Scientist: The target is a BPSL0067 family protein from Oxalobacteraceae. Its site is a stretch of beta strands bordered by a helix and loops, and our binder is a nanobody, numbered sequentially rather than by an antibody scheme.

The target sequence is: MPHVYKEARQLAGHELVGSGDCVELIKAFAPGLKGVTTLAWRPGEHVVDVAHSLPVGTAIATFEDGQYPQHRTGQHAALFISSAGSGIWVMDQWKNDPKKPVVSLRHIRRQGKHLDGKWRDPSNNAEAFSVIE

The starting nanobody is: QVQLVESGGGLVQPGGSLRLSCAASGFTLSDYAASWVRQAPGEGFEWVSSIWPDGYTYDGDSAKGRFTTSRDDAKNTLYLQMSNLQPEDTGVYYCATTTSWSGLLGFDSWGQGTQVTVSS

In silico complex, binder last:
């Protein structure tokens, strides 16, 4: 079941949540995911395939092999806002990006895959995101 | 070359209306949030409103109830319909675009502006 924070659009300009890590935003606002470890997250629909019907505020993340990755970098979680042109708009936070001092709207374009079939730059690639279930 | 060109400004009496346009060239608006920003004589910039490709808008205090922002991505054009204009609305009106927005000024591209003057 998808997890939707219906007031996601009103988060623009909000102070960074928790540690400022991207997943802290999801854990703070997505109903049903508060206090849920990312180890329990499972991928639902592939976002770009369903973007036109996906509710505003749906929690989404990058997944690898059916799990949210536990790497130092290269994974991301956000609240879906809308499809647009060559990608999607999300509401997210990113504590180590000096260009994002607050929770903010961000356009993420499609970037496709590497030759080995893995998504290019998953945190910045609309095609790498699935709904969190 | 990315360009934004505003038009439709002019002199209007208090209570009057104007429609501003912003034509984009060198890029496609459908990836961008688009905004109107104004600067009164001797003042700083004031955010007026922003609109997303799906039509959702955020309006500043000055826009609520009087101004309507719209976009036509097929024509690559942003519009600002202004009504019930008052002398306080006098200034240069700019359009601006961004791929990231937090409710603050901080836009990737800006136009050159169009003058709006509200005077008896």
């Amino acid at each position: 079941m998808p997890h939707v924070y219906k007031e996601a659009r009103q988060l623009a300009g909000h102070e960074l949540v928790g540690s400022g890590d991207c997943v802290e935003l999801i854990k703070a606002f997505a109903p049903g995911l508060k206090g849920v470890t990312t180890l329990a997250w499972r991928p639902g629909e592939h976002v770009v395939d369903v973007a036109h019907s996906l509710p505003v505020g749906t929690a989404i993340a990058t997944f690898e092999d059916g799990q949210y990755p536990q790497h130092r970098t290269g994974q991301h979680a956000a609240l879906f806002i809308s499809s647009a042109g060559s990608g999607i708009w999300v509401m997210d936070q990113w504590k180590n990006d000096p260009k994002k001092p607050v929770v903010s709207l961000r356009h993420i374009r499609r970037q496709g895959k590497h030759l080995d079939g893995k998504w290019r730059d998953p945190s910045n690639n609309a095609e790498a995101f699935s709904v969190i279930e | 070359q990315v360009q934004l060109v505003e038009s439709g400004g002019g002199l209007v009496q208090p209570g009057g209306s104007l429609r501003l346009s912003c034509a984009a060239s060198g890029f496609t608006l459908s990836d961008y949030a688009a905004s109107w920003v104004r600067q009164a004589p001797g003042e700083g910039f004031e955010w007026v409103s922003s609109i997303w490709p799906d039509g959702y808008t955020y309006d500043g205090d000055s826009a609520k109830g009087r101004f309507t922002t719209s976009r036509d991505d097929a024509k690559n054009t942003l519009y600002l319909q202004m009504s019930n204009l008052q002398p306080e609305d006098t200034g240069v009106y700019y359009c601006a675009t961004t791929t990231s927005w937090s409710g603050l000024l901080g836009f990737d591209s800006w136009g050159q502006g169009t003058q709006v003057t509200v005077s008896s």

Colleague: Every structure and binding effect we discuss is a computed prediction, not an experimental finding. Each mutant is compared with its parent, the best design so far.

Scientist: Would Leu104→Ile, in CDR3, leave the nanobody binding any differently from the parent?

Colleague: No, essentially no differently, by prediction. Neither side chain makes a lasting contact with the target, which probably explains why moving the branch matters so little. The parent keeps Leu104.

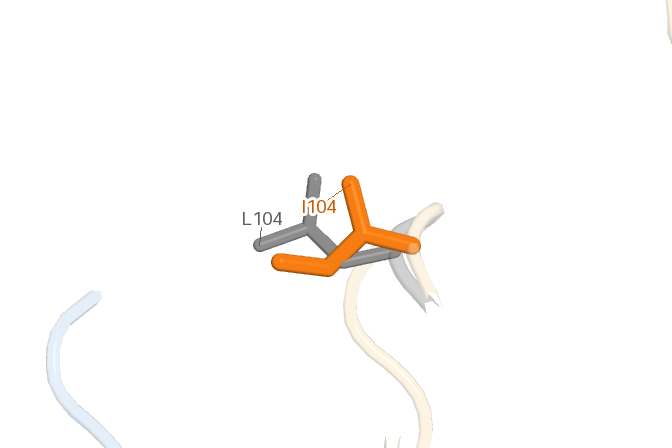
Leu104→Ile is shown with the old side chain gray and the new one orange; target residues, blue in other close-ups, are too distant to appear. These views use one predicted model apiece and draw its polar contacts as dashes; a bond that most other predictions lack is treated as absent in the text.

Scientist: Where does Trp52→Leu, in CDR2, stand relative to the parent?

Colleague: Ahead in predicted binding, so it is carried forward. Leucine rests against target Trp89 and Leu105, as tryptophan does. Binder Pro53 gains contact with target Trp89, while binder Trp101 loses target Ala12. The smaller hydrophobic side chain may let CDR2 settle closer to this nonpolar patch.

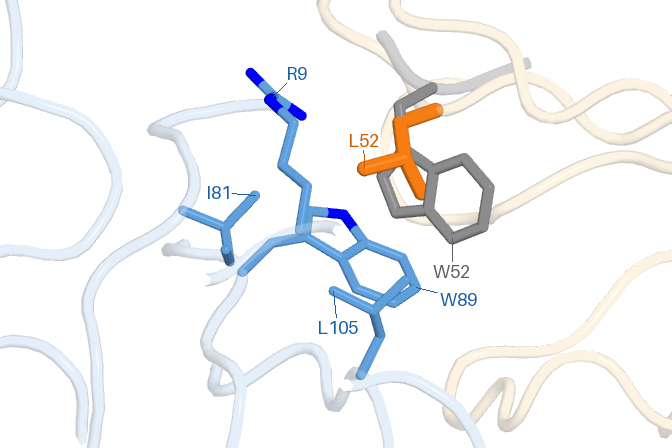
Trp52→Leu is shown with target Arg9, Ile81, Trp89 and Leu105.

Scientist: After Tyr58→Leu, also in CDR2, does the nanobody bind more or less avidly?

Colleague: Far less avidly, the predictions suggest, so tyrosine stays. It hydrogen-bonds to the backbone of target Arg9 and lies against that residue and target Leu105. The mutant cannot be placed reliably, so I can only infer that leucine misses the ring's broad surface and the hydroxyl.

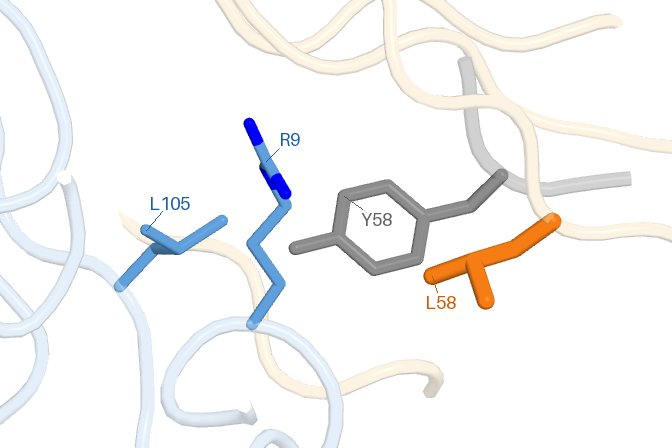
Tyr58→Leu is shown beside target Arg9 and Leu105.

Scientist: Would Tyr32→Val, in CDR1, make any difference to binding?

Colleague: Yes, it is predicted to bind far more weakly, and is dropped. Both side chains only graze target Trp89, but neighboring binder Asp31 loses its hydrogen bonds to target Ser86 and its contact with target His107. Tyrosine may therefore help by holding CDR1 in shape.

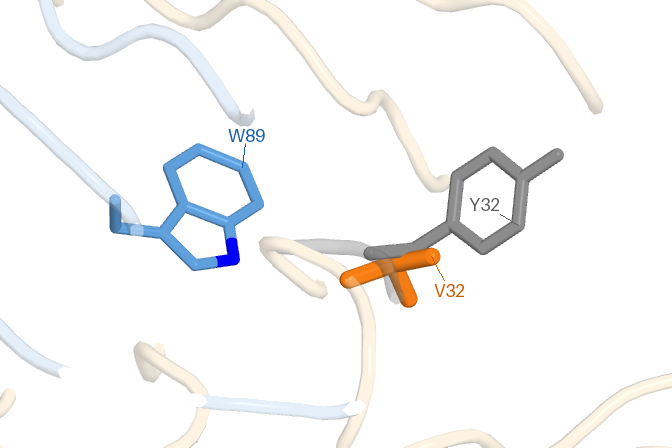
Tyr32→Val is shown beside target Trp89.

Scientist: Where does Ser100→Leu, in CDR3, stand against the parent?

Colleague: Ahead in modelled binding, and it becomes the parent. Serine only brushes the surface, whereas leucine packs against target Lys99 and Lys100. Lysine has a long hydrocarbon stem beneath its charge, which plausibly suits leucine. Binder Asp31 also regains a backbone hydrogen bond to target Trp89, and binder Trp101 again meets target Ala12.

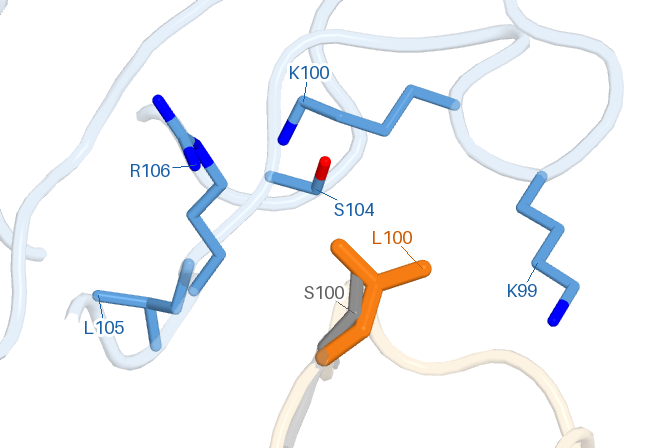
Ser100→Leu is shown with target Lys99, Lys100, Ser104, Leu105 and Arg106.

Scientist: After Tyr58→Leu together with Leu100→Thr, is binding more or less avid?

Colleague: Much less avid, as computed, and neither is kept. No dependable arrangement emerges. The pair removes both the tyrosine at target Arg9 and the leucine at the target lysines. Since Tyr58→Leu alone is already damaging in the previous parent, we learn little about threonine.

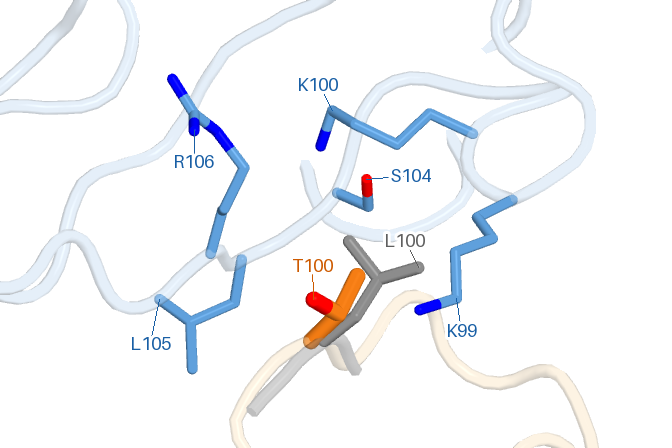
Leu100→Thr is shown near target Lys99, Lys100 and Ser104.

Scientist: Would Asp31→Glu in CDR1, with Pro53→Thr in CDR2, change binding?

Colleague: Yes, it is expected to be far weaker, so the parent stands. Glutamate keeps the hydrogen bonds to target Ser86 and adds a salt bridge to target Arg109, but loses the backbone bond to target Trp89. Threonine retains proline's contact with target Ala84 but not Trp89, which binder Leu52 also leaves. The new salt bridge apparently cannot offset the losses, though neither mutation can be blamed alone.

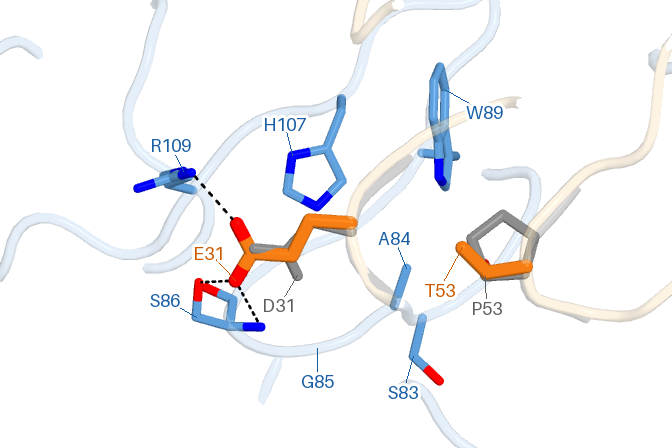
Asp31→Glu and Pro53→Thr are shown with target Ala84, Ser86, Trp89, His107 and Arg109.

Scientist: Where does the mutant with Tyr56→Phe, in CDR2, and Leu100→Glu stand?

Colleague: Behind the parent in predicted binding, so it is set aside. Phenylalanine still lies against target Arg9 but, lacking a hydroxyl, loses the hydrogen bond to target Gln10. Glutamate gains a salt bridge to target Lys100 and a hydrogen bond to target Ser104, while giving up target Lys99. Either mutation could carry the cost.

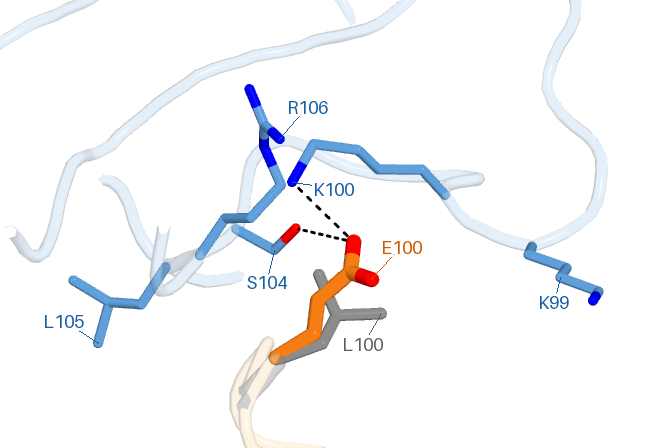
Leu100→Glu is shown near target Lys99, Lys100 and Ser104.

Scientist: After Asp31→Ile and Leu100→Ile, does it bind more or less avidly?

Colleague: Apparently neither; predicted binding is about the same, and the parent stays. Binder Ile31 loses the hydrogen bonds to target Ser86 but packs against target Ala84, Gly85 and His107, perhaps in compensation. Binder Ile100 meets the same lysines as leucine.

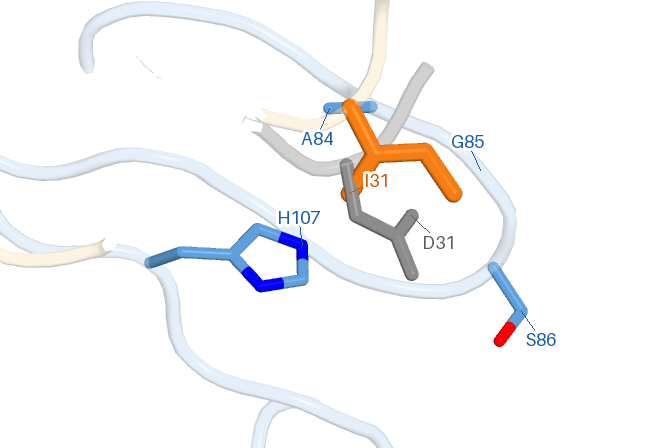
Asp31→Ile is shown with target Ala84, Gly85, Ser86 and His107.

Scientist: Would Tyr58→Gly with Ser102→Pro, in CDR3, bind any differently?

Colleague: Yes, far more weakly by prediction, and both are discarded. The mutant has no trustworthy placement. Glycine removes the side chain that meets target Arg9 and Leu105, while proline constrains the backbone where serine touches target Ser104. Losing tyrosine may be enough, leaving proline's effect unknown.

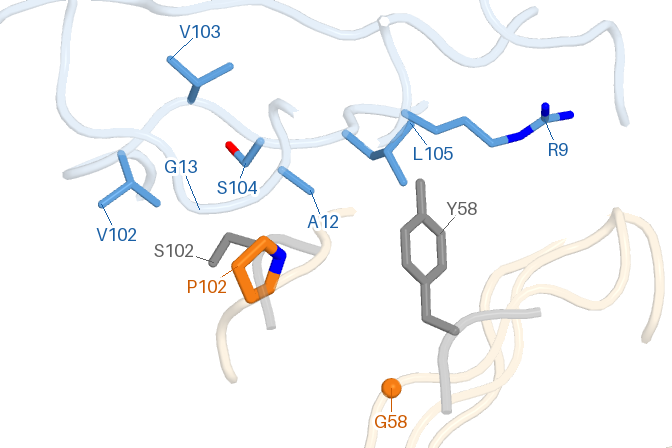
Tyr58→Gly and Ser102→Pro are shown with target Arg9, Ala12, Gly13, Ser104 and Leu105.

Scientist: Where does Asp54→Asn in CDR2, paired with Trp101→Asn in CDR3, stand?

Colleague: Far behind the parent in computed binding, so neither is adopted. In the parent, Asp54 forms a salt bridge with target Arg9, and Trp101 covers target Ala12 and Leu105. The mutant's position is uncertain; losing the charge, the large ring or both could be responsible.

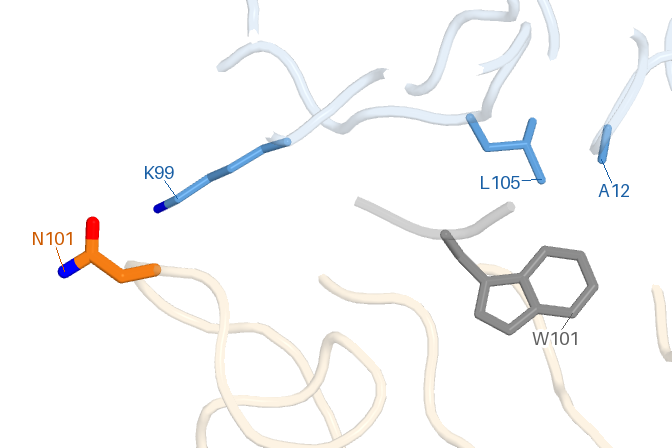
Trp101→Asn is laid onto the parent's pose beside target Ala12, Lys99 and Leu105.

Scientist: After Tyr58→Leu alone, now that the parent carries Leu100, is binding more or less avid?

Colleague: Far less avid in the predictions, again without a reliable placement. The added packing in CDR3 seemingly cannot replace tyrosine's hold on target Arg9 and Leu105. The parent is unchanged.

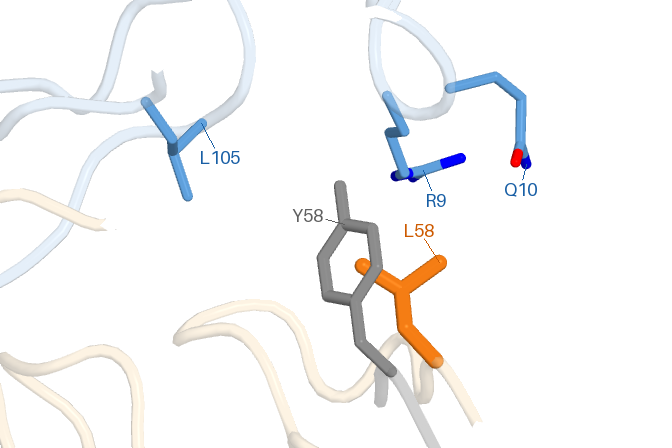
Tyr58→Leu is shown with target Arg9, Gln10 and Leu105.

Scientist: Would Thr98→Trp with Leu104→Ile, both in CDR3, bind any differently?

Colleague: Yes, more strongly by prediction, and both are carried forward. Threonine hardly reaches target Trp89, whereas tryptophan packs against it and target Leu105. Binder Ile104 still has no lasting contact, and its mutation is neutral in the starting design, so tryptophan is the likelier contributor.

The neighbors also rearrange. Binder Leu52 leaves target Trp89, and binder Trp101 shifts its packing from target Ala12 and Leu105 to Ser104. Binder Tyr58 picks up target Ala12, and binder Ser102 hydrogen-bonds to the backbone of target Lys99.

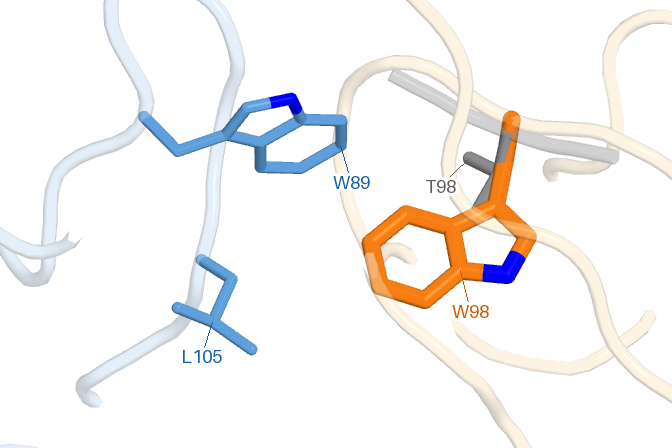
Thr98→Trp is shown with target Trp89 and Leu105.

Scientist: Where does Tyr56→Arg stand relative to this parent?

Colleague: Far behind in expected binding, so tyrosine remains. Its ring lies against target Arg9, and it hydrogen-bonds to target Gln10. Arginine would put a positive charge beside another, but the mutant cannot be positioned with confidence, so repulsion is only a possible explanation.

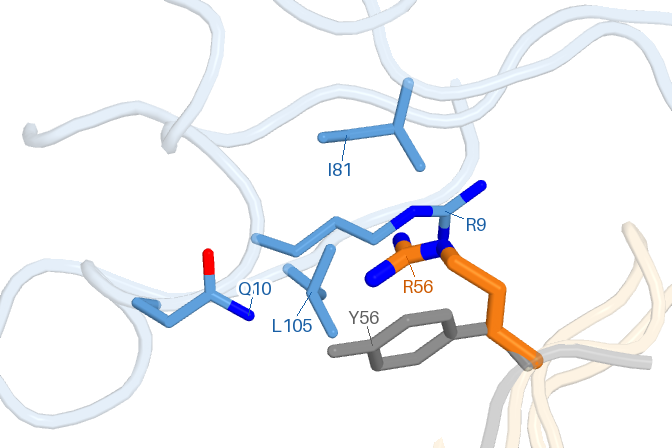
Tyr56→Arg is laid onto the parent's pose beside target Arg9, Gln10, Ile81 and Leu105.

Scientist: After Tyr58→His, does the nanobody bind more or less avidly?

Colleague: Much less avidly, as modelled, and the mutation is dropped. Histidine preserves the hydrogen bond to the backbone of target Arg9 but loses the packing against target Arg9, Ala12 and Leu105. Binder Asp31 also loses contacts with target Ser86 and His107. This suggests the hydrogen bond is insufficient without tyrosine's larger, more hydrophobic ring.

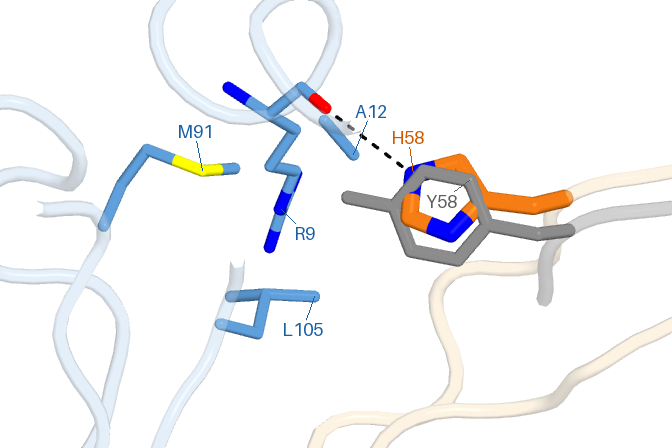
Tyr58→His is shown with target Arg9, Ala12, Met91 and Leu105.

Scientist: Would Pro53→Val leave binding any different?

Colleague: Yes, far weaker in the predictions, so proline stays against target Ala84 and Trp89. There is no reliable mutant structure whose contacts could explain this. Valine is also nonpolar, so proline's shape or its restraint on the CDR2 backbone may be what matters.

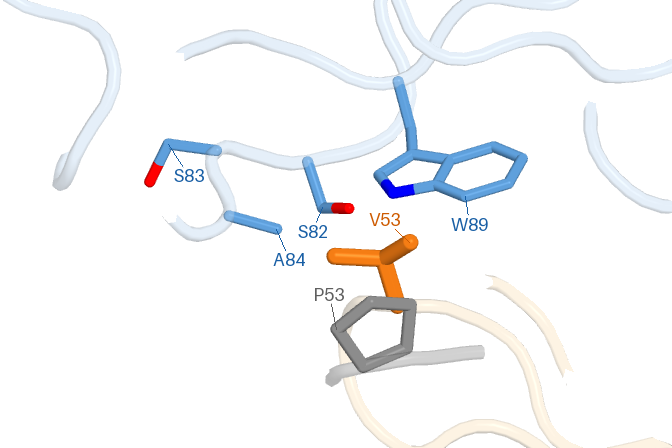
Pro53→Val is laid onto the parent's pose beside target Ser82, Ser83, Ala84 and Trp89.

Scientist: Where does Trp98→Thr combined with Leu100→Asp stand?

Colleague: Far behind the parent in predicted binding, and neither is kept. Threonine gives up tryptophan's packing against target Trp89 and Leu105. Aspartate trades leucine's packing against target Lys99, Lys100 and Arg106 for a salt bridge to target Lys100 and a hydrogen bond to target Ser104. These polar contacts appear not to repay the lost packing, although the mutations' shares cannot be separated.

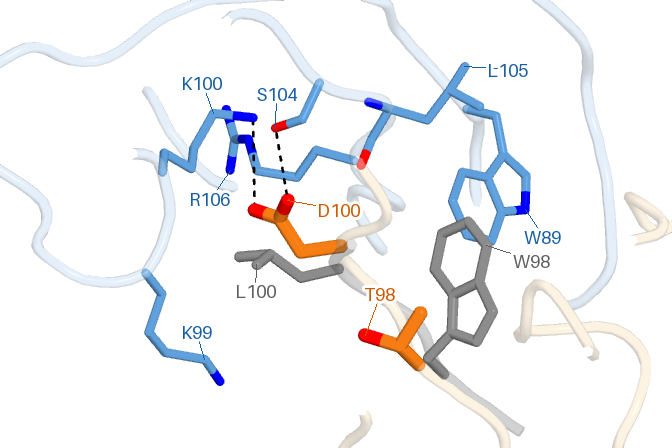
Trp98→Thr and Leu100→Asp are shown with target Trp89, Lys99, Lys100, Ser104, Leu105 and Arg106.

Scientist: Which design is best overall?

Colleague: The one carrying Trp52→Leu, Thr98→Trp, Ser100→Leu and Leu104→Ile. It is predicted to bind far better than the starting nanobody, with a confidently modelled interface.

Its sequence is: QVQLVESGGGLVQPGGSLRLSCAASGFTLSDYAASWVRQAPGEGFEWVSSILPDGYTYDGDSAKGRFTTSRDDAKNTLYLQMSNLQPEDTGVYYCATWTLWSGILGFDSWGQGTQVTVSS

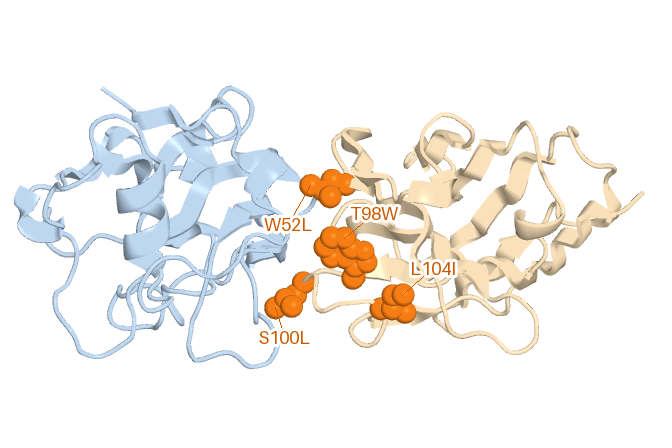
The final complex shows the target in pale blue, the binder in pale orange and the side chains that differ from the start as orange spheres.

Scientist: So what does this target want from a binder?

Colleague: The predictions favor well-fitted hydrophobic cover over target Trp89 and Leu105, supplied by binder Ala33, Leu52, Pro53 and Trp98. The preferred size depends on position, with leucine at 52 and probably tryptophan at 98. Around target Arg9, they favor the binder's acidic Asp54 alongside Tyr56 and Tyr58, which combine packing with hydrogen bonds. The evidence is strongest for Tyr58.

Binder position 100 appears to suit an aliphatic side chain against the target lysines, while binder Thr99 and Trp101 pair backbone to backbone with target His107 and Leu105. Binder Asp31 hydrogen-bonds to target Ser86, though isoleucine is tolerated there alongside binder Ile100.

On the binder, the predictions argue against replacing Tyr58 or Pro53, putting arginine at 56, or shrinking Tyr32 to valine just because it makes little contact. They also give no support to trading packing for salt bridges, since every double mutant that does so falls behind its parent.